Substitutions in a nanobody against a Bacillaceae response regulator

Our target is a response regulator transcription factor from Bacillaceae: MIAEESAMLNTTECLIVHMIANELPNKVIAAELNYSQRMVEYHINKISRKLNVHTRVGIIVKAYENNILHKKNATL

We start from this nanobody, numbered sequentially rather than by an antibody scheme: EVQLVESGGGLVQAGGSLRLFCAASGFSISDYSIAWLRQAPGKRREWVALISDGGIPLYADSVKDRFTISRDNAKNTVSLQMNSLKPEDTAIYFCARLGRRGFELWGQGTQVTVSS

This is the structural model for those sequences.
């Protein structure tokens, strides 16, 4: 059975998701990646479409569900 | 005294390999995504690779399939294996953690020089 990951993010998109999860504004994301803010907006819109969400909060929720984001948890 | 210290740089011929190390002190890397960035003369610092706190590696397109980032939480280190090196890879390489304000904890870096 093929896992349906065809809408999977590429590595640049995953990096942007990590940066969003660290609460970086688009201006900072752009500076860190040597992108224009317009390019960052383009990528965020593409990420939103791939994850079928409409907000930055939605991106983060889906990213955790899809194991794009994963935090080491202390047991107990 | 929270810091990251880079090492392992040097001079290598094109096609060669180097392994860089990033040692953390004053904090545990297990709680952070750690990245390698590089800065060539006259250019802006650019992201090269990142390994998430959960162990997920990410690579810039220019180094994908040639570089491998890994973390060793027990030793509090991150490494970057660089294979098939090109003159374009010549730069000072820095490690940084991904914090609330972007990449942070910049050290002096380690020079990588790839000659043809």
């Amino acid at each position: 059975m093929i896992a349906e990951e065809s809408a999977m993010l590429n590595t640049t998109e995953c990096l942007i998701v990590h940066m969003i999860a660290n609460e970086l504004p688009n201006k900072v994301i752009a500076a860190e990646l040597n992108y224009s803010q317009r390019m960052v907006e383009y990528h965020i819109n593409k990420i939103s479409r791939k994850l079928n969400v409409h907000t930055r909060v939605g991106i983060i929720v889906k990213a955790y569900e899809n194991n794009i984001l994963h935090k080491k948890n202390a047991t107990l | 005294e929270v810091q990251l210290v880079e090492s392992g740089g040097g001079l290598v011929q094109a096609g060669g390999s180097l392994r860089l190390f990033c040692a953390a002190s004053g904090f545990s890397i297990s709680d952070y995504s750690i990245a390698w960035l590089r800065q060539a003369p006259g250019k802006r610092r650019e992201w090269v690779a990142l390994i998430s706190d959960g162990g997920i590696p990410l690579y810039a397109d220019s180094v994908k399939d040639r570089f491998t980032i890994s973390r060793d939480n027990a030793k509090n280190t991150v490494s970057l294996q660089m294979n098939s090196l090109k003159p374009e890879d010549t730069a000072i390489y820095f490690c940084a953690r991904l914090g609330r304000r972007g990449f942070e904890l910049w050290g002096q870096g380690t020079q990588v020089t790839v000659s043809s």

Every structure and binding effect here is a model's prediction, and none has been measured.

We begin with F103G in the binder's CDR3. Phe103 rests against the target's Met19 and Glu32 and makes a backbone hydrogen bond to Glu32. The mutant is predicted to engage the target far less tightly than its parent, the best design so far, which we keep. No reliable bound position emerges, probably because glycine leaves nothing to cover the greasy methionine.

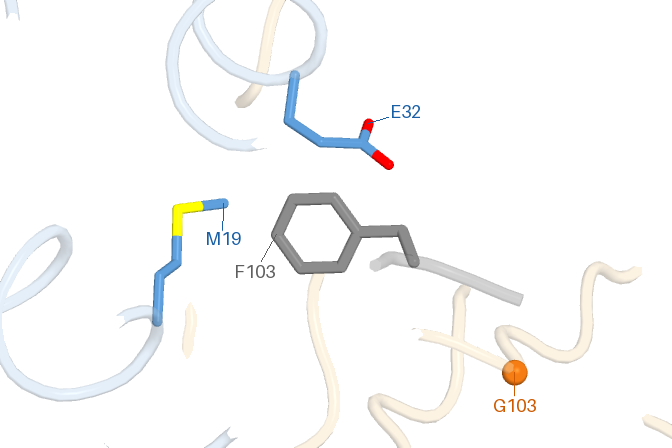
F103G laid onto the parent's pose, with the old side chain gray, the new residue orange, and target Met19 and Glu32 blue. Throughout, dashed lines are the polar contacts of just the one model drawn; only those that persist from model to model count as bonds in the text.

Next come I29V in CDR1 and E104D in CDR3, where neither original residue holds a steady contact. The computed verdict: essentially no effect, so the parent stays. The new residues also make no lasting contact, though binder Asp61 gains a hydrogen bond to target Thr11.

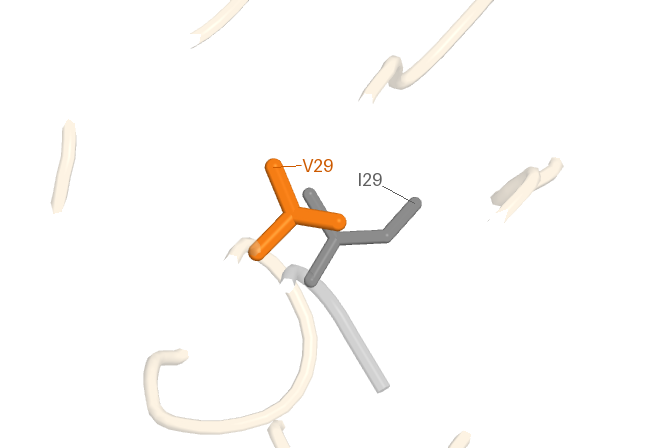
I29V, with no target residue near enough to draw.

D53N changes a CDR2 aspartate that grazes the target's His70 and Lys72. It appears to leave predicted binding about the same, and is not kept. Asparagine grazes the same pair, suggesting the charge matters little here.

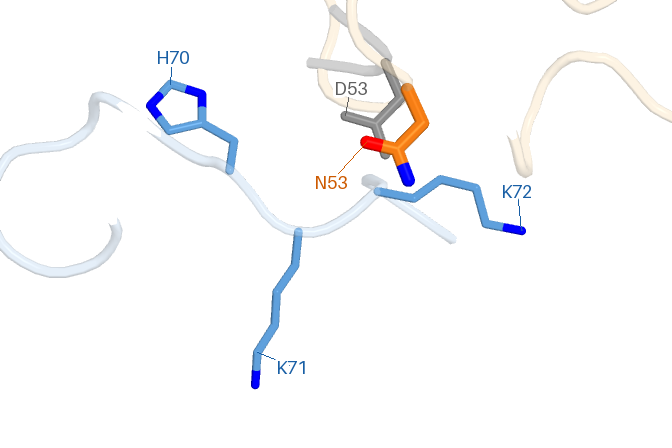
D53N beside target His70, Lys71 and Lys72.

G102A adds a methyl group where CDR3 brushes the target's Leu24, Val28 and Glu32. This mutant is expected to bind less tightly than the parent. Ala102 no longer reaches Glu32, and its neighbour Phe103 loses the backbone hydrogen bond. Glycine may permit the loop shape that bond needs.

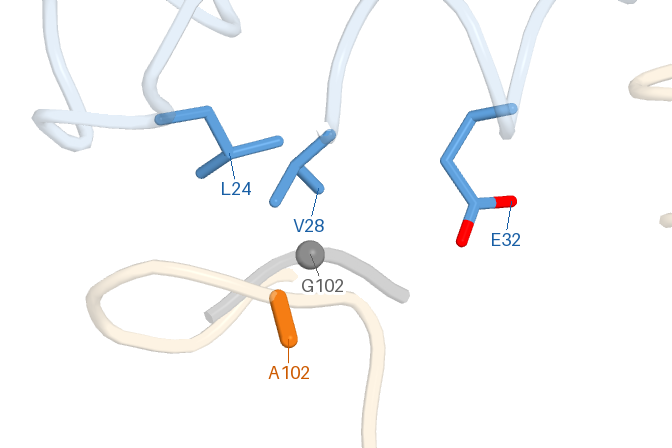
G102A near target Leu24, Val28 and Glu32.

Now take R100Y, at a CDR3 arginine that only skims the target's Asn22, Glu23 and Leu24. The prediction is favorable, and this becomes the parent. Tyr100 lies against Glu23, binder Leu98 reaches Leu24, and framework Arg44 and Asp61 gain hydrogen bonds to target Asn34 and Thr11, respectively. A rigid ring may settle on this target loop better than a flexible arginine.

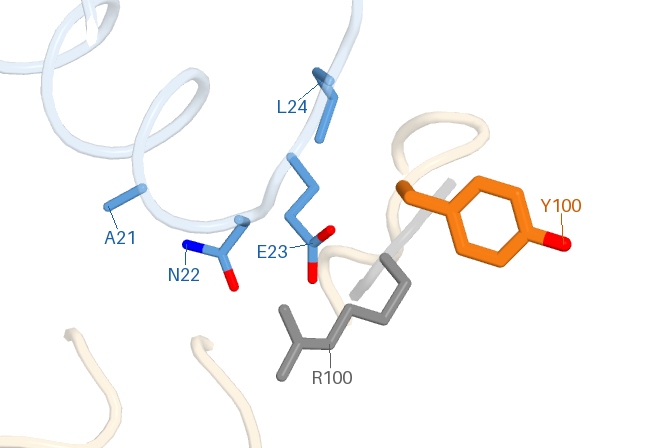
R100Y with target Ala21, Asn22, Glu23 and Leu24.

L58R replaces a CDR2 leucine nestled against the target's Cys14, Leu15 and His18. It appears to impair modelled binding severely. The binder cannot be placed with confidence, plausibly because a long, charged side chain suits this largely nonpolar helix face poorly.

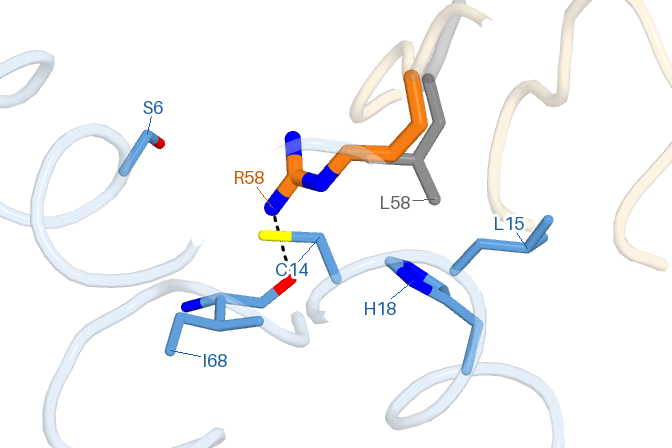
L58R with target Ser6, Cys14, Leu15, His18 and Ile68.

F103R swaps the binder's ring on target Met19 and Glu32 for arginine. The mutant is predicted to hold the target far less tightly than the parent. Arginine might in principle pair with the glutamate, but no convincing complex forms, so the ring's packing seems to matter more.

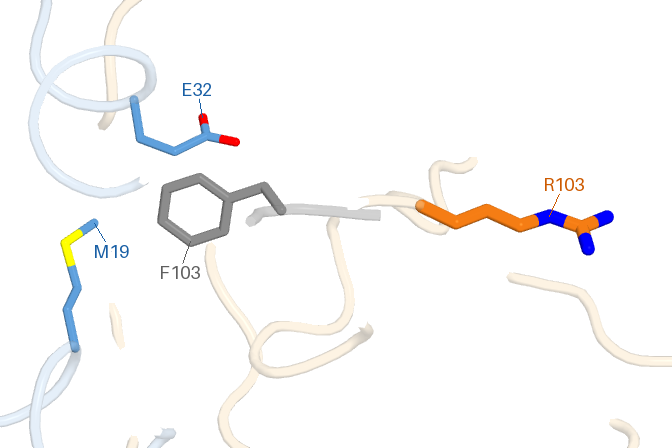
F103R overlaid on the parent's pose, by target Met19 and Glu32.

F103N puts a small amide in place of that same ring. The computed effect: strongly unfavorable. The binder's placement becomes uncertain, and asparagine is probably too short and polar to cover target Met19.

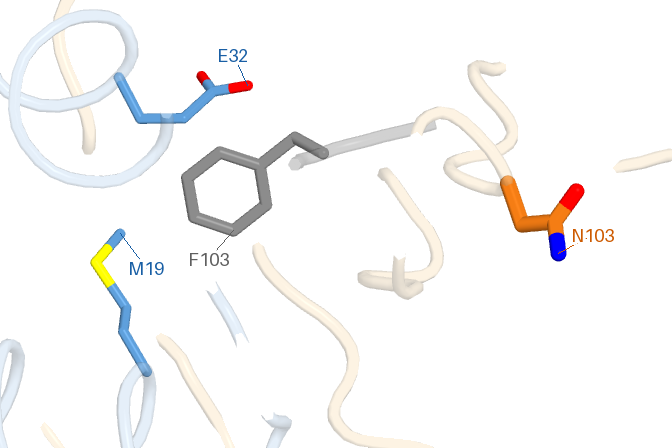
F103N overlaid on the parent's pose, by target Met19 and Glu32.

Now pair Y100S with F103N, replacing the binder's rings on target Glu23 and on Met19 and Glu32. Together they appear to weaken predicted binding greatly, leaving no dependable pose. F103N did that alone, so we learn little about the serine.

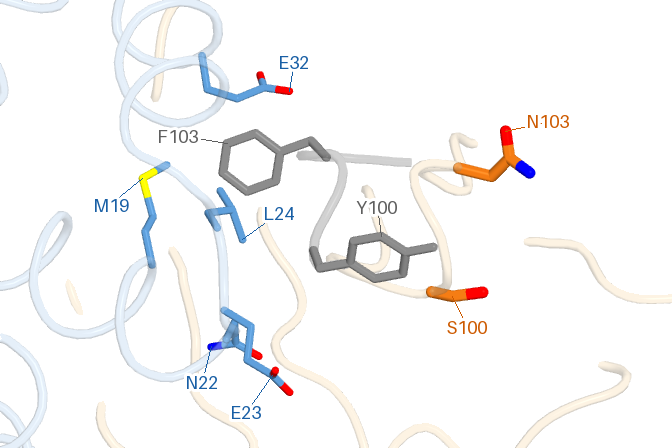
Y100S and F103N on the parent's pose, with target Met19, Asn22, Glu23, Leu24 and Glu32.

The next mutant combines I56V and Y100G. In the parent, CDR2's Ile56 leans on target His70, and binder Tyr100 on target Glu23. The mutant is modelled as binding less tightly. Val56 keeps His70 but loses a contact with target His18, Gly100 merely brushes target Asn22 and Leu24, and binder Leu98 comes off Leu24. Lost packing is the likely cause, though we cannot apportion it between the substitutions.

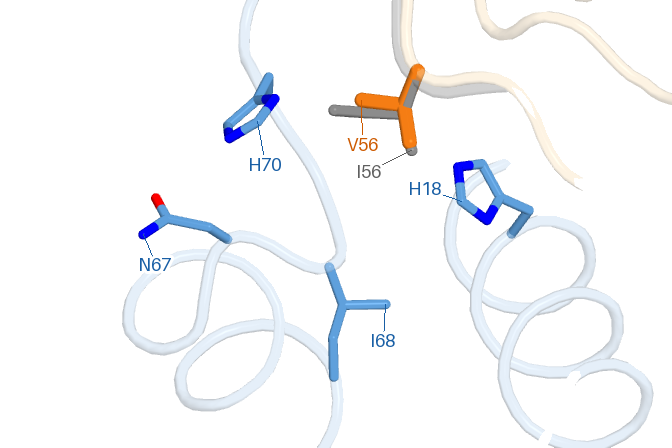
I56V with target His18, Asn67, Ile68 and His70.

F103A trims the binder's ring on target Met19 and Glu32 to a methyl group. The prediction: strongly unfavorable. The backbone bond to Glu32 survives, but the packing goes, as do binder Leu98's contact with Met19 and binder Arg44's hydrogen bond to target Asn34. The backbone bond alone seems insufficient.

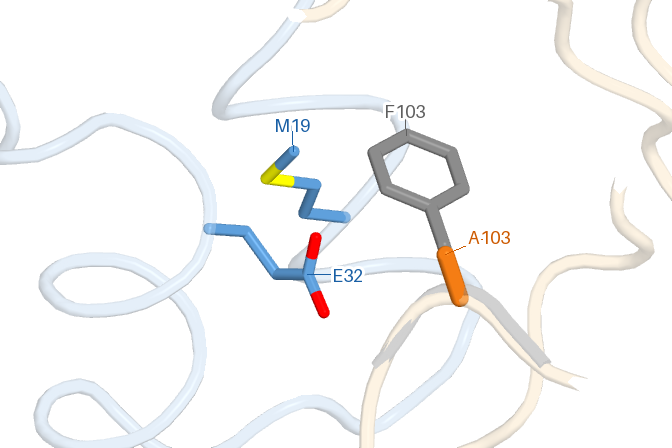
F103A beside target Met19 and Glu32.

Consider D31L with G54H. CDR1's Asp31 forms a salt bridge with target Lys72, while CDR2's Gly54 lightly touches target residues 70 to 72. The pair appears to damage computed binding badly. His54 settles against target His70, but Leu31 hardly meets Lys72, and binder Tyr100 leaves target Glu23. The broken salt bridge is a plausible cause, although neither substitution is tested alone.

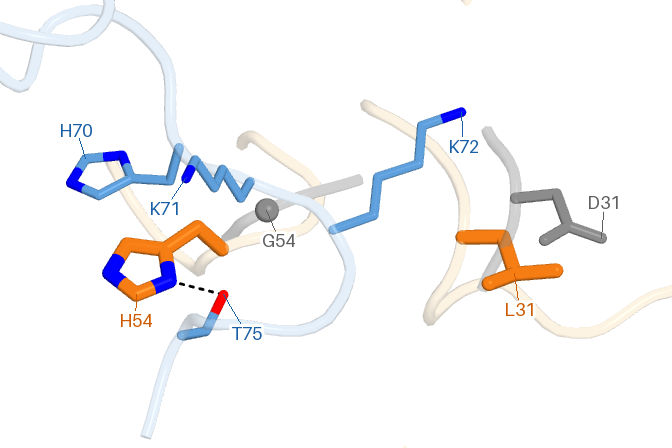
G54H and D31L with target His70, Lys71, Lys72 and Thr75.

Next are S33Y in CDR1 and Y59F in CDR2, whose original residues just graze the target's Asn22 and Thr11, respectively. This mutant is predicted to engage the target more tightly than the parent, and both substitutions carry forward. Tyr33 hydrogen-bonds to target His18 and presses against it and Asn22, while Phe59 still only grazes Thr11. Binder Leu58 gives up His18, and binder Leu98 gives up target Met19. The contacts point to tyrosine's longer reach, but Phe59 could contribute.

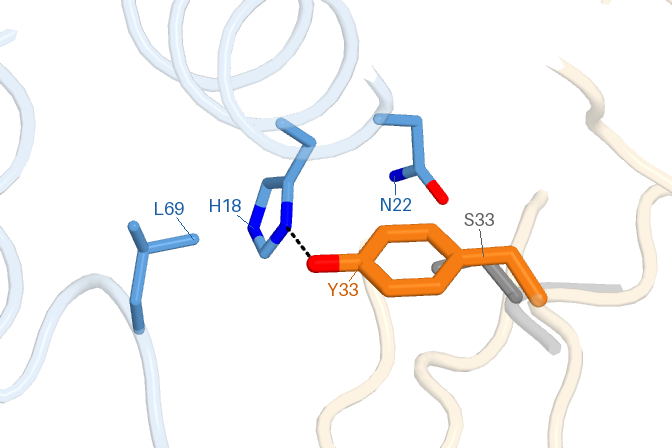
S33Y with target His18, Asn22 and Leu69.

L58N and L98T make two binder leucines polar: one sits on the target's Cys14 and Leu15, the other on its Asn22 and Leu24. The modelled effect: strongly unfavorable. No trustworthy pose remains, probably because nonpolar packing is lost at one or both sites.

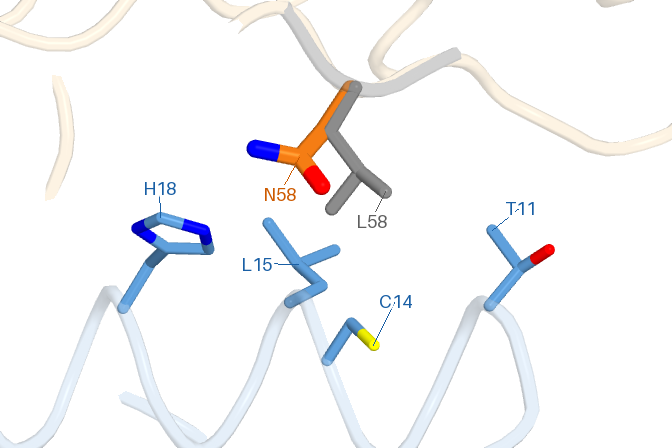
L58N laid onto the parent's pose, with target Thr11, Cys14, Leu15 and His18.

Y33N shortens the binder side chain that meets the target's His18 and Asn22. It appears to impair predicted binding. Asn33 scarcely touches either, and the hydrogen bond to His18 is gone. Contacts around target Thr11 rearrange, and the binder's Leu98 regains target Met19 while its Tyr100 loses target Glu23. Since binder Phe59 is still present, this supports a contribution from Tyr33 itself.

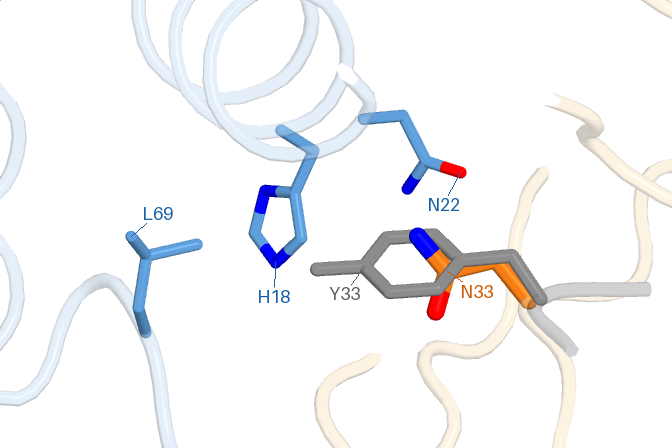
Y33N with target His18, Asn22 and Leu69.

I56H changes the CDR2 isoleucine resting on target His70. The mutant is expected to bind more tightly than the parent, and takes its place. His56 rests on the same residue, so the contacts do not explain the gain.

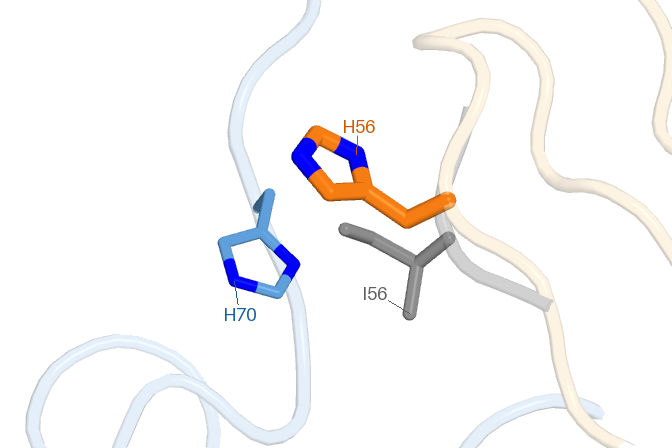
I56H beside target His70.

F103K offers lysine where the binder's ring meets target Met19 and Glu32. The computed verdict: strongly unfavorable. There is no well-defined pose, and as with arginine, a positive charge seems unable to replace the ring.

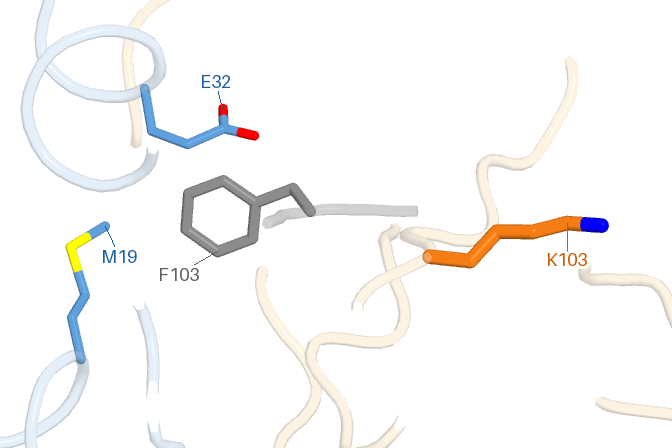
F103K overlaid on the parent's pose, by target Met19 and Glu32.

The best design overall carries S33Y, I56H, Y59F and R100Y. It has a confidently modelled interface and is predicted to bind far better than the starting nanobody. Here is its sequence: EVQLVESGGGLVQAGGSLRLFCAASGFSISDYYIAWLRQAPGKRREWVALISDGGHPLFADSVKDRFTISRDNAKNTVSLQMNSLKPEDTAIYFCARLGYRGFELWGQGTQVTVSS

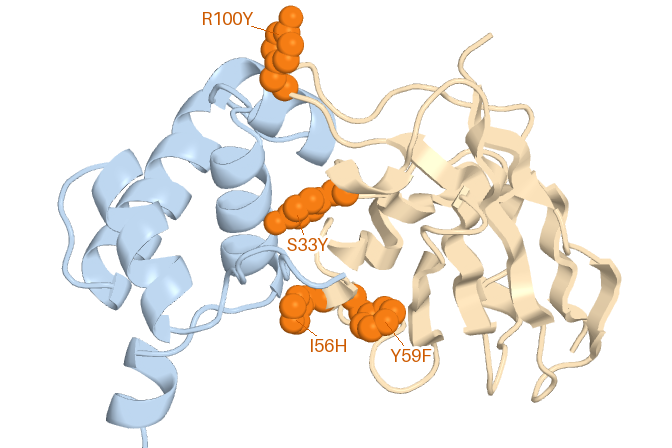
The whole final complex, with the target pale blue, the binder pale orange, and side chains that differ from the start as orange spheres.

So what does this target want? The predictions favor a nonpolar core, with binder Phe103 over the target's Met19 and Glu32, and binder Leu58 on its Cys14 and Leu15. Binder Leu98 adds packing on target Asn22 and Leu24, though it is never changed alone. Glycine at binder position 102 seems to preserve the backbone bond to target Glu32.

Around that core, they favor rings with polar groups: the binder's Tyr33 at target His18 and Asn22, its Tyr100 at target Glu23, and its His56 at target His70. The salt bridge from binder Asp31 to target Lys72 is probably worth keeping too.

They disfavor small, polar or charged replacements for the binder's Phe103, arginine at its position 58, making both interface leucines polar, and shortening Tyr33 to asparagine. And a light contact is no guarantee of freedom: in the model, D53N is tolerated, while the single methyl group of G102A weakens binding.